# Refining a minibinder against a SAR202 alpha/beta hydrolase

The target, from the alpha/beta fold hydrolase of SAR202 cluster bacterium JH545: MGRLRRITVYQKKKFASSTIEVNYAEGPDNGPPLLFIHGLGGRWSVWQSIMDQFAENWHVYAIDLRGHGDSVRVPGGYGFADYSTEVVEFLQTVIAEPTFVIGHSL

The starting binder, 94 residues long: MERFKLVRRITTPDGRRYLAYVSEDGSIFVVAPEGIPGLIIDREDPNRIRVLNPSGSADENPDRLRELPISGPPREFSRETLAELRRLIEEERQ

Predicted structure:
Amino acid sequence: MGRLRRITVYQKKKFASSTIEVNYAEGPDNGPPLLFIHGLGGRWSVWQSIMDQFAENWHVYAIDLRGHGDSVRVPGGYGFADYSTEVVEFLQTVIAEPTFVIGHSL
Amino acid sequence: MERFKLVRRITTPDGRRYLAYVSEDGSIFVVAPEGIPGLIIDREDPNRIRVLNPSGSADENPDRLRELPISGPPREFSRETLAELRRLIEEERQ
Repeated sequence: MGRLRRITVYQKKKFASSTIEVNYAEGPDNGPPLLFIHGLGGRWSVWQSIMDQFAENWHVYAIDLRGHGDSVRVPGGYGFADYSTEVVEFLQTVIAEPTFVIGHSL
Repeated sequence: MERFKLVRRITTPDGRRYLAYVSEDGSIFVVAPEGIPGLIIDREDPNRIRVLNPSGSADENPDRLRELPISGPPREFSRETLAELRRLIEEERQ
């Protein structure tokens, strides 16, 4: 009895922010944008099964924060100001339209 | 369960504003445009969407999450539906 219906293919891309190169995943352009931000200690792929549920009707994005996943790791600069800068630039430059932003709880 | 605090108010040169929030234990981080609530999805039950700062206002204390009044899988929500849910949440603030 199979419930495996579809596998959404996400493009892995890089964004050159003003500070570091940020890795992100982008789903198909199926609707309004939706951005997923992993918690500290994670990476974009923690969202993948949830993103699959949105991807049919949303243009989903998920980033790797600095120092996580495939994004650049730098010595120092891991305050919330640093994370915020890169997320804001992503929102303004890559998505470039109003979007909901989603965090997760356990 | 999770408590949050607003840790930054960001105004970019074009005048747009963003709000950054973190959970008390530092494990959850959200940056959202001002005026748009943040959404918190339970990974174990993605039908349960909770709302961070329903008004999207920099003047509110987002120390608690609120349940959305509407349940259902997130994949069925359009942008228009999410905007309507935000308006409903704002009405509950009265």

In the starting model, the binder's fourth strand pairs with the target strand running from Phe100 to Ser105, through backbone hydrogen bonds from binder Leu39 and Ile41. The binder's first three strands cover a target helix bearing Phe80, Ser84, Val88 and Gln92. All structures and binding effects described here are computed and await experimental confirmation.

Each mutant is built on the current lead, the best design up to that point.

## The paired strand and its surroundings

If Ile28Phe+Ile36His+Arg43Asp is made, binding is predicted to be far poorer. In the lead, binder Ile28 rests on target His104 and Ser105, Ile36 on target Pro98 and Phe100, and Arg43 touches target Ile50 while bonding through its backbone to Ser105. The mutant cannot be placed reliably. Added bulk, lost hydrophobicity or the reversed charge could each be responsible.

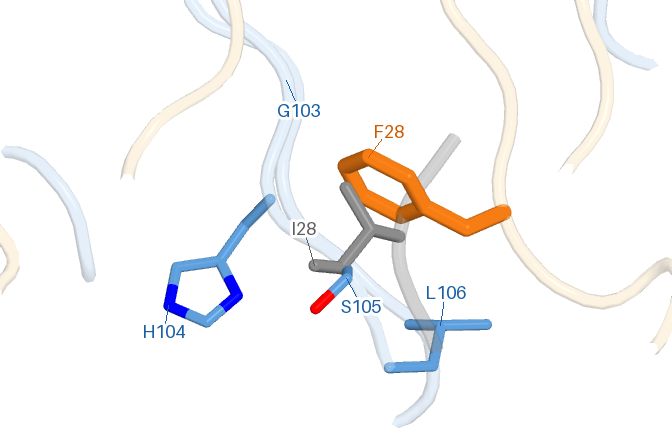
Ile28Phe beside target Gly103 to Leu106, with the old side chain gray, the new one orange and target residues blue. These views use one predicted model apiece and draw its polar contacts as dashes; the discussion ignores those that don't recur across predictions.

Following Asp42Tyr+Phe77Ile, the target is expected to be bound far less well, and no dependable complex emerges. Binder Asp42 only grazes target Ser105 and Leu106, and Phe77 has no consistent partner. Such sparse contacts do not explain the loss.

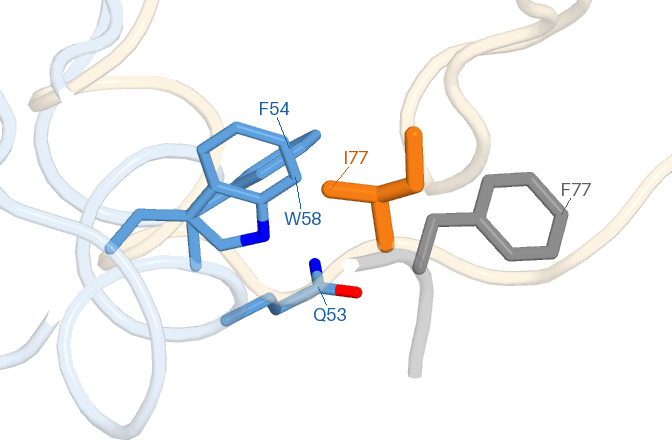
Phe77Ile near target Gln53, Phe54 and Trp58, with the mutant laid onto the earlier pose.

Carrying Ile10Leu+Leu82Ile, the design is predicted to be a weaker binder. Binder Ile10 lies against target Val88, and Leu82 against target Phe100. Both edits keep size and hydrophobicity but move a branch point, so shape may matter, although the mutant's placement is too uncertain to tell.

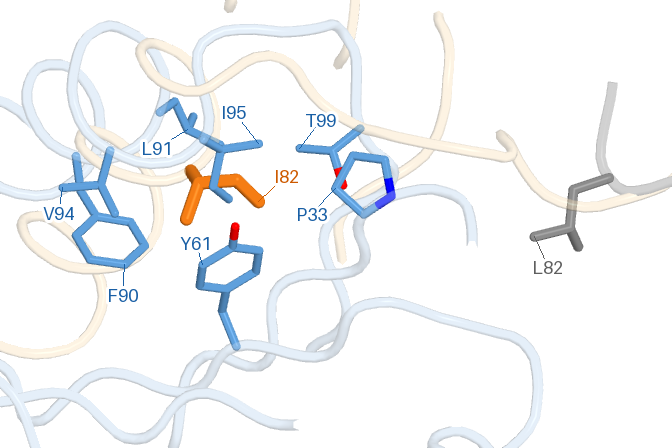
Leu82Ile with target Leu91, Val94 and Ile95, the mutant laid onto the earlier pose.

With Ala32Glu+Pro33Ala, predicted binding is far poorer. Both binder residues end the third strand and brush target Val101, with Pro33 also near Thr99. The mutant has no credible docked arrangement. A charge beside valine, or the loss of proline's rigidity, may be the cause.

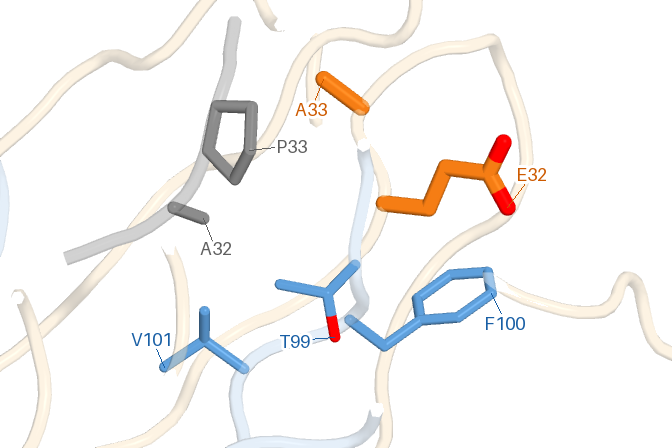
Ala32Glu+Pro33Ala near target Thr99, Phe100 and Val101, with the mutant laid onto the earlier pose.

## The helix face and the central sheet

Following Arg8Gln+Pro69Leu, the target is predicted to be bound better. Binder Gln8 keeps arginine's contact with target Ala81 and adds a hydrogen bond to Ser84, a natural partner for an amide. Binder Leu69, where proline had no steady contact, lies against target Trp58 and forms a backbone hydrogen bond with it. Nearby, binder Ser71 bonds to target Asn57, and Pro73 meets target Pro32 and Trp58. Either edit could supply the gain, and both pass into the new lead.

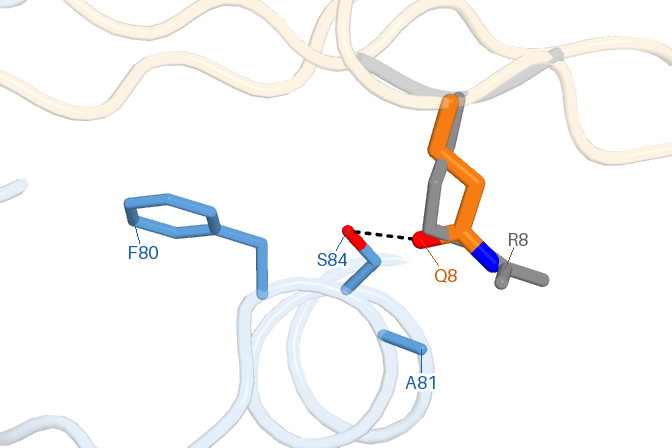
Arg8Gln beside target Phe80, Ala81 and Ser84.

Carrying Phe29Met+Leu39Tyr+Pro46Gly, the design is expected to bind far more weakly. In the lead, binder Phe29 sits among target Leu65, Phe80, Tyr83 and Ser84, Leu39 covers target Phe100 and Ile102, and Pro46 touches target Gln53. No reliable complex remains. Plausibly, methionine fills the aromatic pocket poorly, tyrosine crowds the paired strand, or glycine loosens the loop.

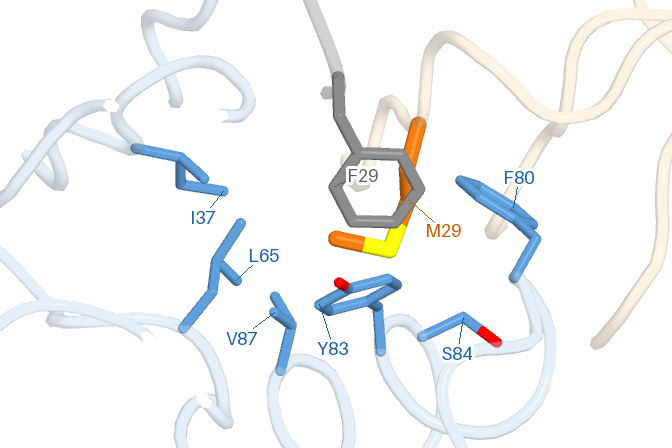
Phe29Met among target Leu65, Phe80, Tyr83 and Ser84.

If Arg16Thr+Ile28Thr is made, computed binding is comparable. Binder Thr28 shifts the packing from target His104 and Ser105 to Gly103 and His104, and hydrogen-bonds to the His104 backbone. Binder Thr16 largely gives up arginine's contact with target Gln92, though binder Asp14 now bonds to that residue. A gain and a loss may cancel, or both edits may be neutral. The lead is unchanged.

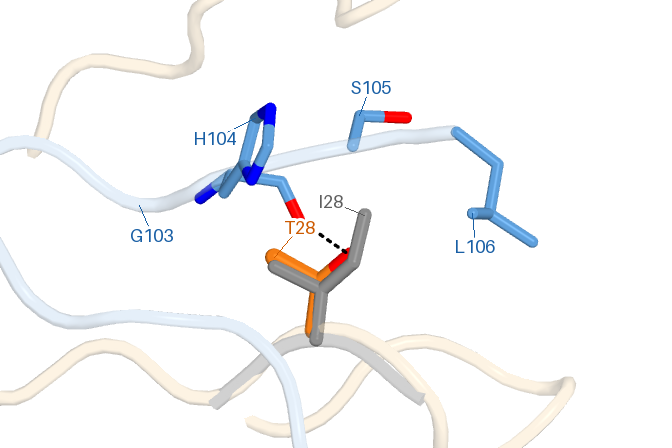
Ile28Thr beside target Gly103, His104 and Ser105.

Following Gly38Tyr+Ile40His, the target is predicted to be bound far worse, with no trustworthy pose. Binder Gly38 lies lightly against target Val101, and Ile40 against target Gly103 and Ser105. There may be little room for rings where the two strands meet.

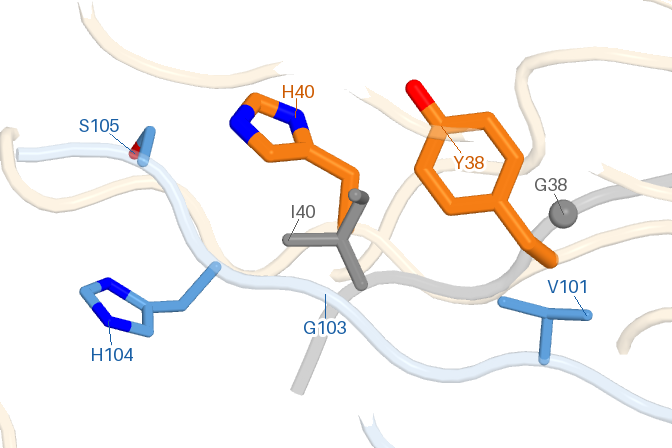
Gly38Tyr+Ile40His along target Val101, Gly103, His104 and Ser105.

Carrying Ile28Thr+Arg43Ala, the design is predicted to be a stronger binder. Binder Thr28 again exchanges isoleucine's purely nonpolar contact for packing plus a hydrogen bond to the target His104 backbone. In the lead, binder Arg43 only skims target Val46, His104 and Ser105, whereas Ala43 settles against His104 and pairs its backbone with Ser105. A small side chain seems to let the strand pairing extend. The earlier Thr28 mutant points toward alanine as the source of the gain, but its Arg16Thr edit clouds the comparison. Both Thr28 and Ala43 are retained.

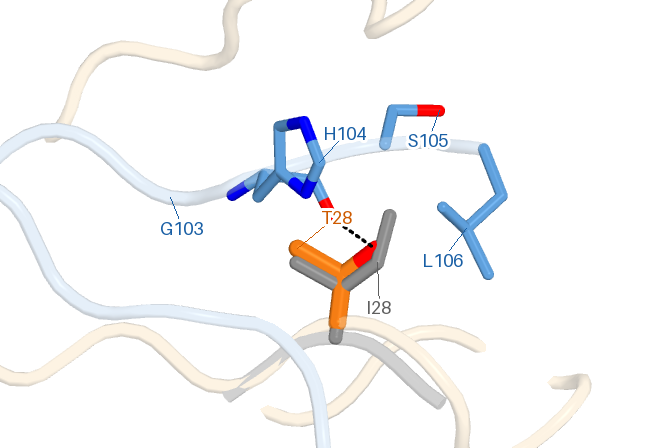
Ile28Thr with target Gly103 to Leu106.

## The loops and rim of the interface

If Ile36His+Arg79Lys is made, modelled binding is far poorer, and the complex becomes uncertain. In the lead, binder Ile36 covers target Pro98 and Phe100, while Arg79 has no regular partner. Ile36His now appears in two heavy losses, suggesting that this nonpolar patch disfavors a polar ring, though the edit is never tested alone.

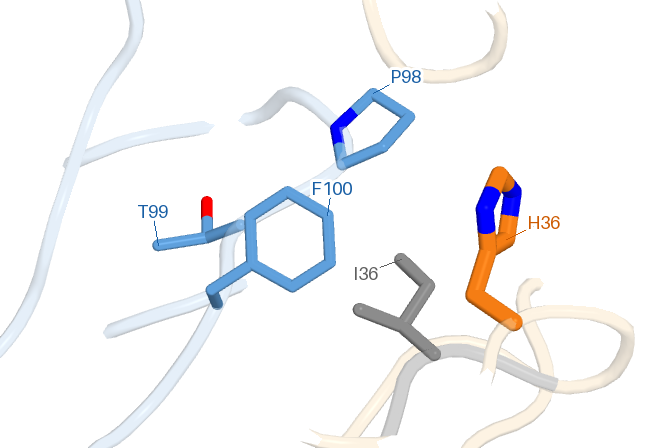
Ile36His beside target Pro98, Thr99 and Phe100.

Following Val31Thr+Leu82Ile, the target is expected to be bound less well. Binder Thr31 keeps valine's contacts with target Ser84 and Val87 and adds a hydrogen bond to Ser84. Binder residue 82 moves from target Phe100 to Phe54. Other packing is reshuffled, with binder Ile10 losing target Ser84 and Ile41 losing target Phe54. An extra hydrogen bond thus guarantees nothing: a hydroxyl beside Val87 may be costly, and Leu82Ile also features in an earlier loss.

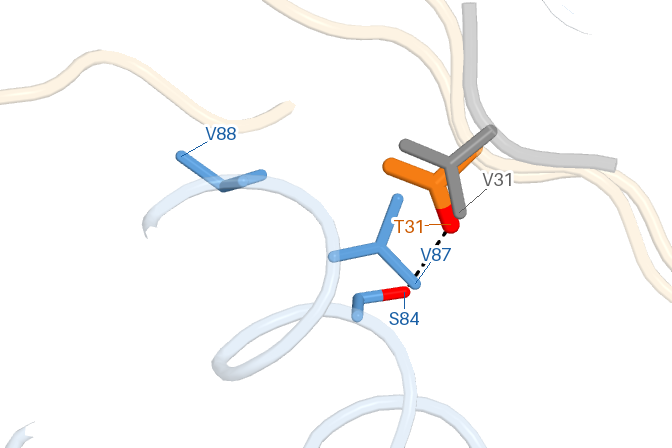
Val31Thr beside target Ser84, Val87 and Val88.

Carrying Ala20Ser+Ser78Ala+Leu82Lys, the design is computed to bind more strongly. Binder Ala20 scarcely reaches target Ser84, but Ser20 hydrogen-bonds to it, while binder Val31 loses touch with that serine. Binder residue 78 has no steady contact before or after. Lys82 gives up leucine's contact with target Phe100, which binder Leu68 now covers, and binder Pro73 gains target Thr99. The serine pair is an attractive explanation, but the repacking may matter as much. All three edits enter the lead.

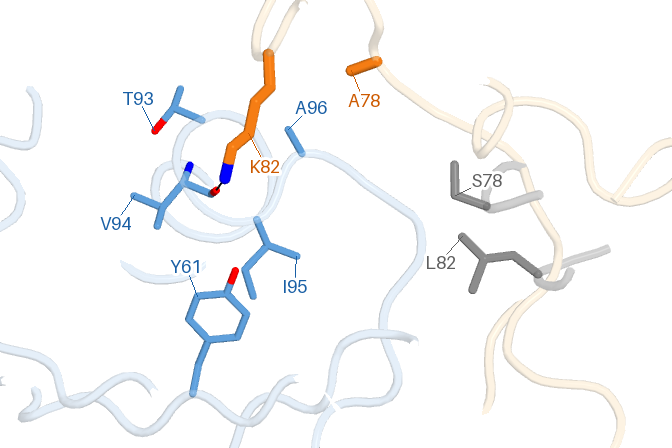
Ser78Ala+Leu82Lys with target Tyr61 and Thr93 to Ala96, the old binder laid onto the new pose.

If Asp45Asn+Thr81Val+Glu91Arg is made, predicted binding is poorer. None of these binder positions has a stable contact in the lead, and only Val81 acquires one, with target Trp58. Binder Leu68 leaves target Phe100, and Pro73 trades target Pro98 and Thr99 for Trp58. Binder Pro37 and Leu85 move onto target Phe100 and Pro98, respectively, apparently without making up the difference.

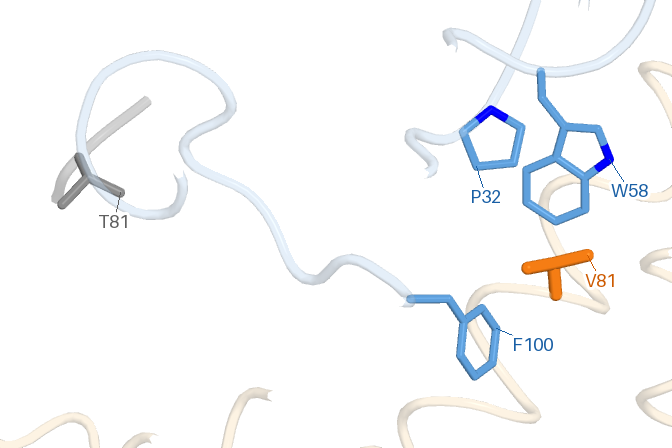
Thr81Val near target Pro32, Trp58 and Phe100, with the old binder laid onto the new pose.

Following Glu67Arg+Thr81Val, the target is predicted to be bound worse. Neither binder position holds a steady contact before or after. Binder Leu69 gains a backbone bond to target Trp58 and Leu85 reaches target Phe100, but Leu68 and Pro73 lose the same contacts as in the previous mutant. The shared Thr81Val edit may therefore disturb this rim indirectly.

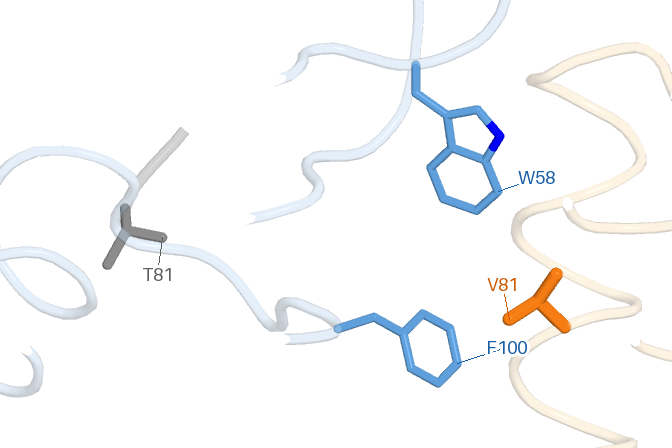
Thr81Val near target Trp58 and Phe100, with the old binder laid onto the new pose.

## The fourth strand and its adjoining loop

Carrying Ala43Glu+Leu69Pro, the design is expected to be a weaker binder. Binder Glu43 preserves alanine's packing on target His104 and Leu106 and its backbone bond to Ser105. Restoring binder Pro69 removes the contact with target Trp58. The binder also shifts, so that its Val7, Gln8 and Ile10 lose target Phe80, Ser84 and Val88, respectively. The result fits a useful role for Leu69 without clearing glutamate of blame.

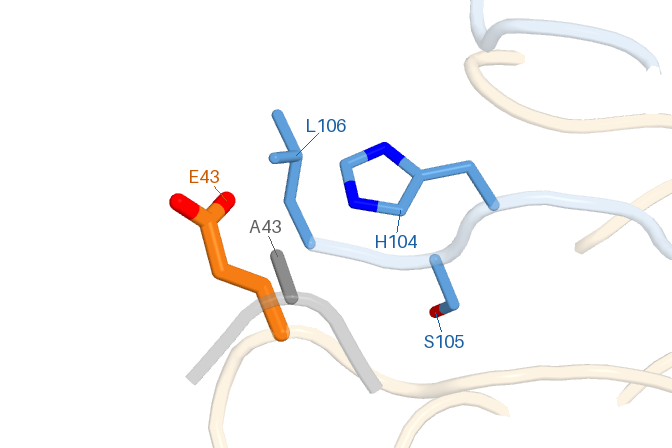
Ala43Glu beside target His104, Ser105 and Leu106.

If Gly26Trp+Ile40Leu+Gly72Ile is made, computed binding is far poorer. Binder Gly26 only grazes target Leu40, whereas Trp26 reaches target Phe80. Binder residue 40 moves from target Ser105 to Gly103, and residue 72 swaps a faint contact with target Phe100 for one with Asn57. Binder Ala43 loses its backbone bond to target Ser105, Ile41 loses target Trp47, and Pro73 loses target Pro98. The new aromatic contact seems not to repay this fraying, and replacing two loop glycines may also strain the binder.

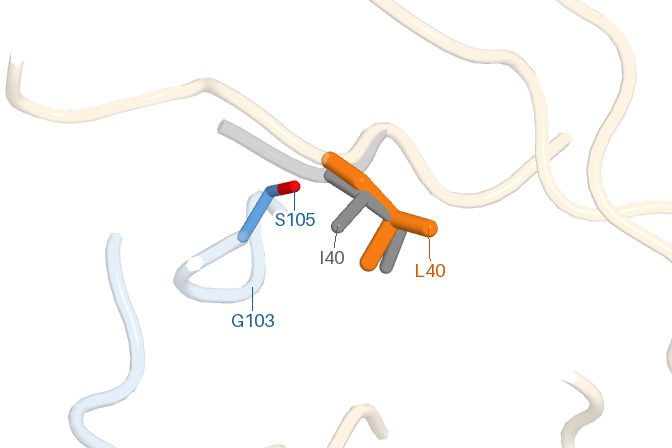
Ile40Leu beside target Gly103 and Ser105.

Following Ile41Tyr+Ala43Tyr, the target is predicted to be bound less well. Binder Tyr41 keeps isoleucine's contacts with target Trp47, Ile50 and Ile102, along with the backbone bonds to Gly103 and Ser105. Binder Tyr43 turns to target Ile50, abandoning His104, Leu106 and the bond to Ser105. The binder shifts, and its first strand loses contact with target Phe80 and Ser84. Added bulk at one end of the interface may pry open the other.

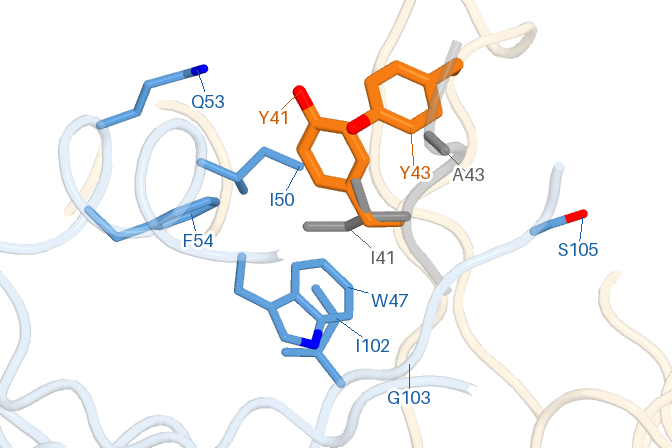
Ile41Tyr+Ala43Tyr with target Trp47, Ile50, Ile102, Gly103 and Ser105.

## The interface as a whole

The best design carries Arg8Gln+Ala20Ser+Ile28Thr+Arg43Ala+Pro69Leu+Ser78Ala+Leu82Lys. It is predicted to bind far better than the starting design, and its modelled interface is well defined.

Its sequence is: MERFKLVQRITTPDGRRYLSYVSEDGSTFVVAPEGIPGLIIDAEDPNRIRVLNPSGSADENPDRLRELLISGPPREFARETKAELRRLIEEERQ

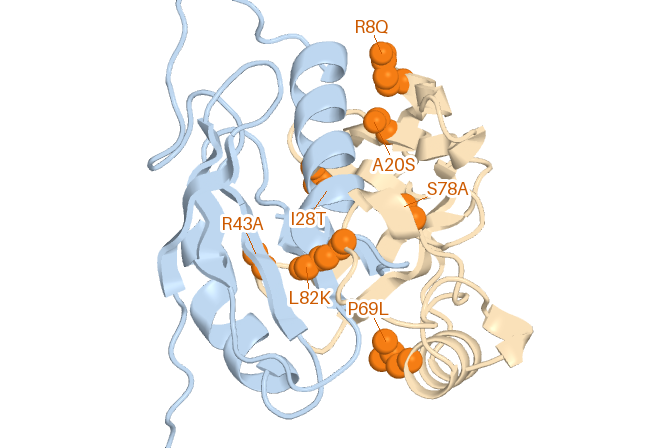
The final complex, with the target pale blue, the binder pale orange and side chains that differ from the start shown as orange spheres.

The predictions favor a binder that pairs along the target strand from Val101 to Ser105. Binder Leu39 and Ile41 supply backbone hydrogen bonds and aliphatic side chains for target Phe100, Ile102, Trp47 and Ile50. A small residue at binder position 43 suits the end of this pairing, and Thr28 offers a hydroxyl to the target His104 backbone.

On the target helix, the favored arrangement is an aromatic binder Phe29 against Phe80 and Tyr83, with nonpolar binder Val7, Ile10 and Val31 over target Phe80, Val88 and Val87. Neutral polar groups complete the face: binder Gln8 and Ser20 meet target Ser84, while binder Thr12 and Tyr18 bond to target Gln92. At the rim, the models favor nonpolar cover of target Pro98 to Phe100 by binder Ile36, Leu68 and Pro73, and of target Trp58 by binder Leu69.

Because every edit comes with others, the cautions are inferences. The predictions argue against bulky rings along binder positions 38 to 43, histidine at 36, valine at 81 and isoleucine at 82, and against any new contact that costs the strand pairing or lifts the binder off the target helix.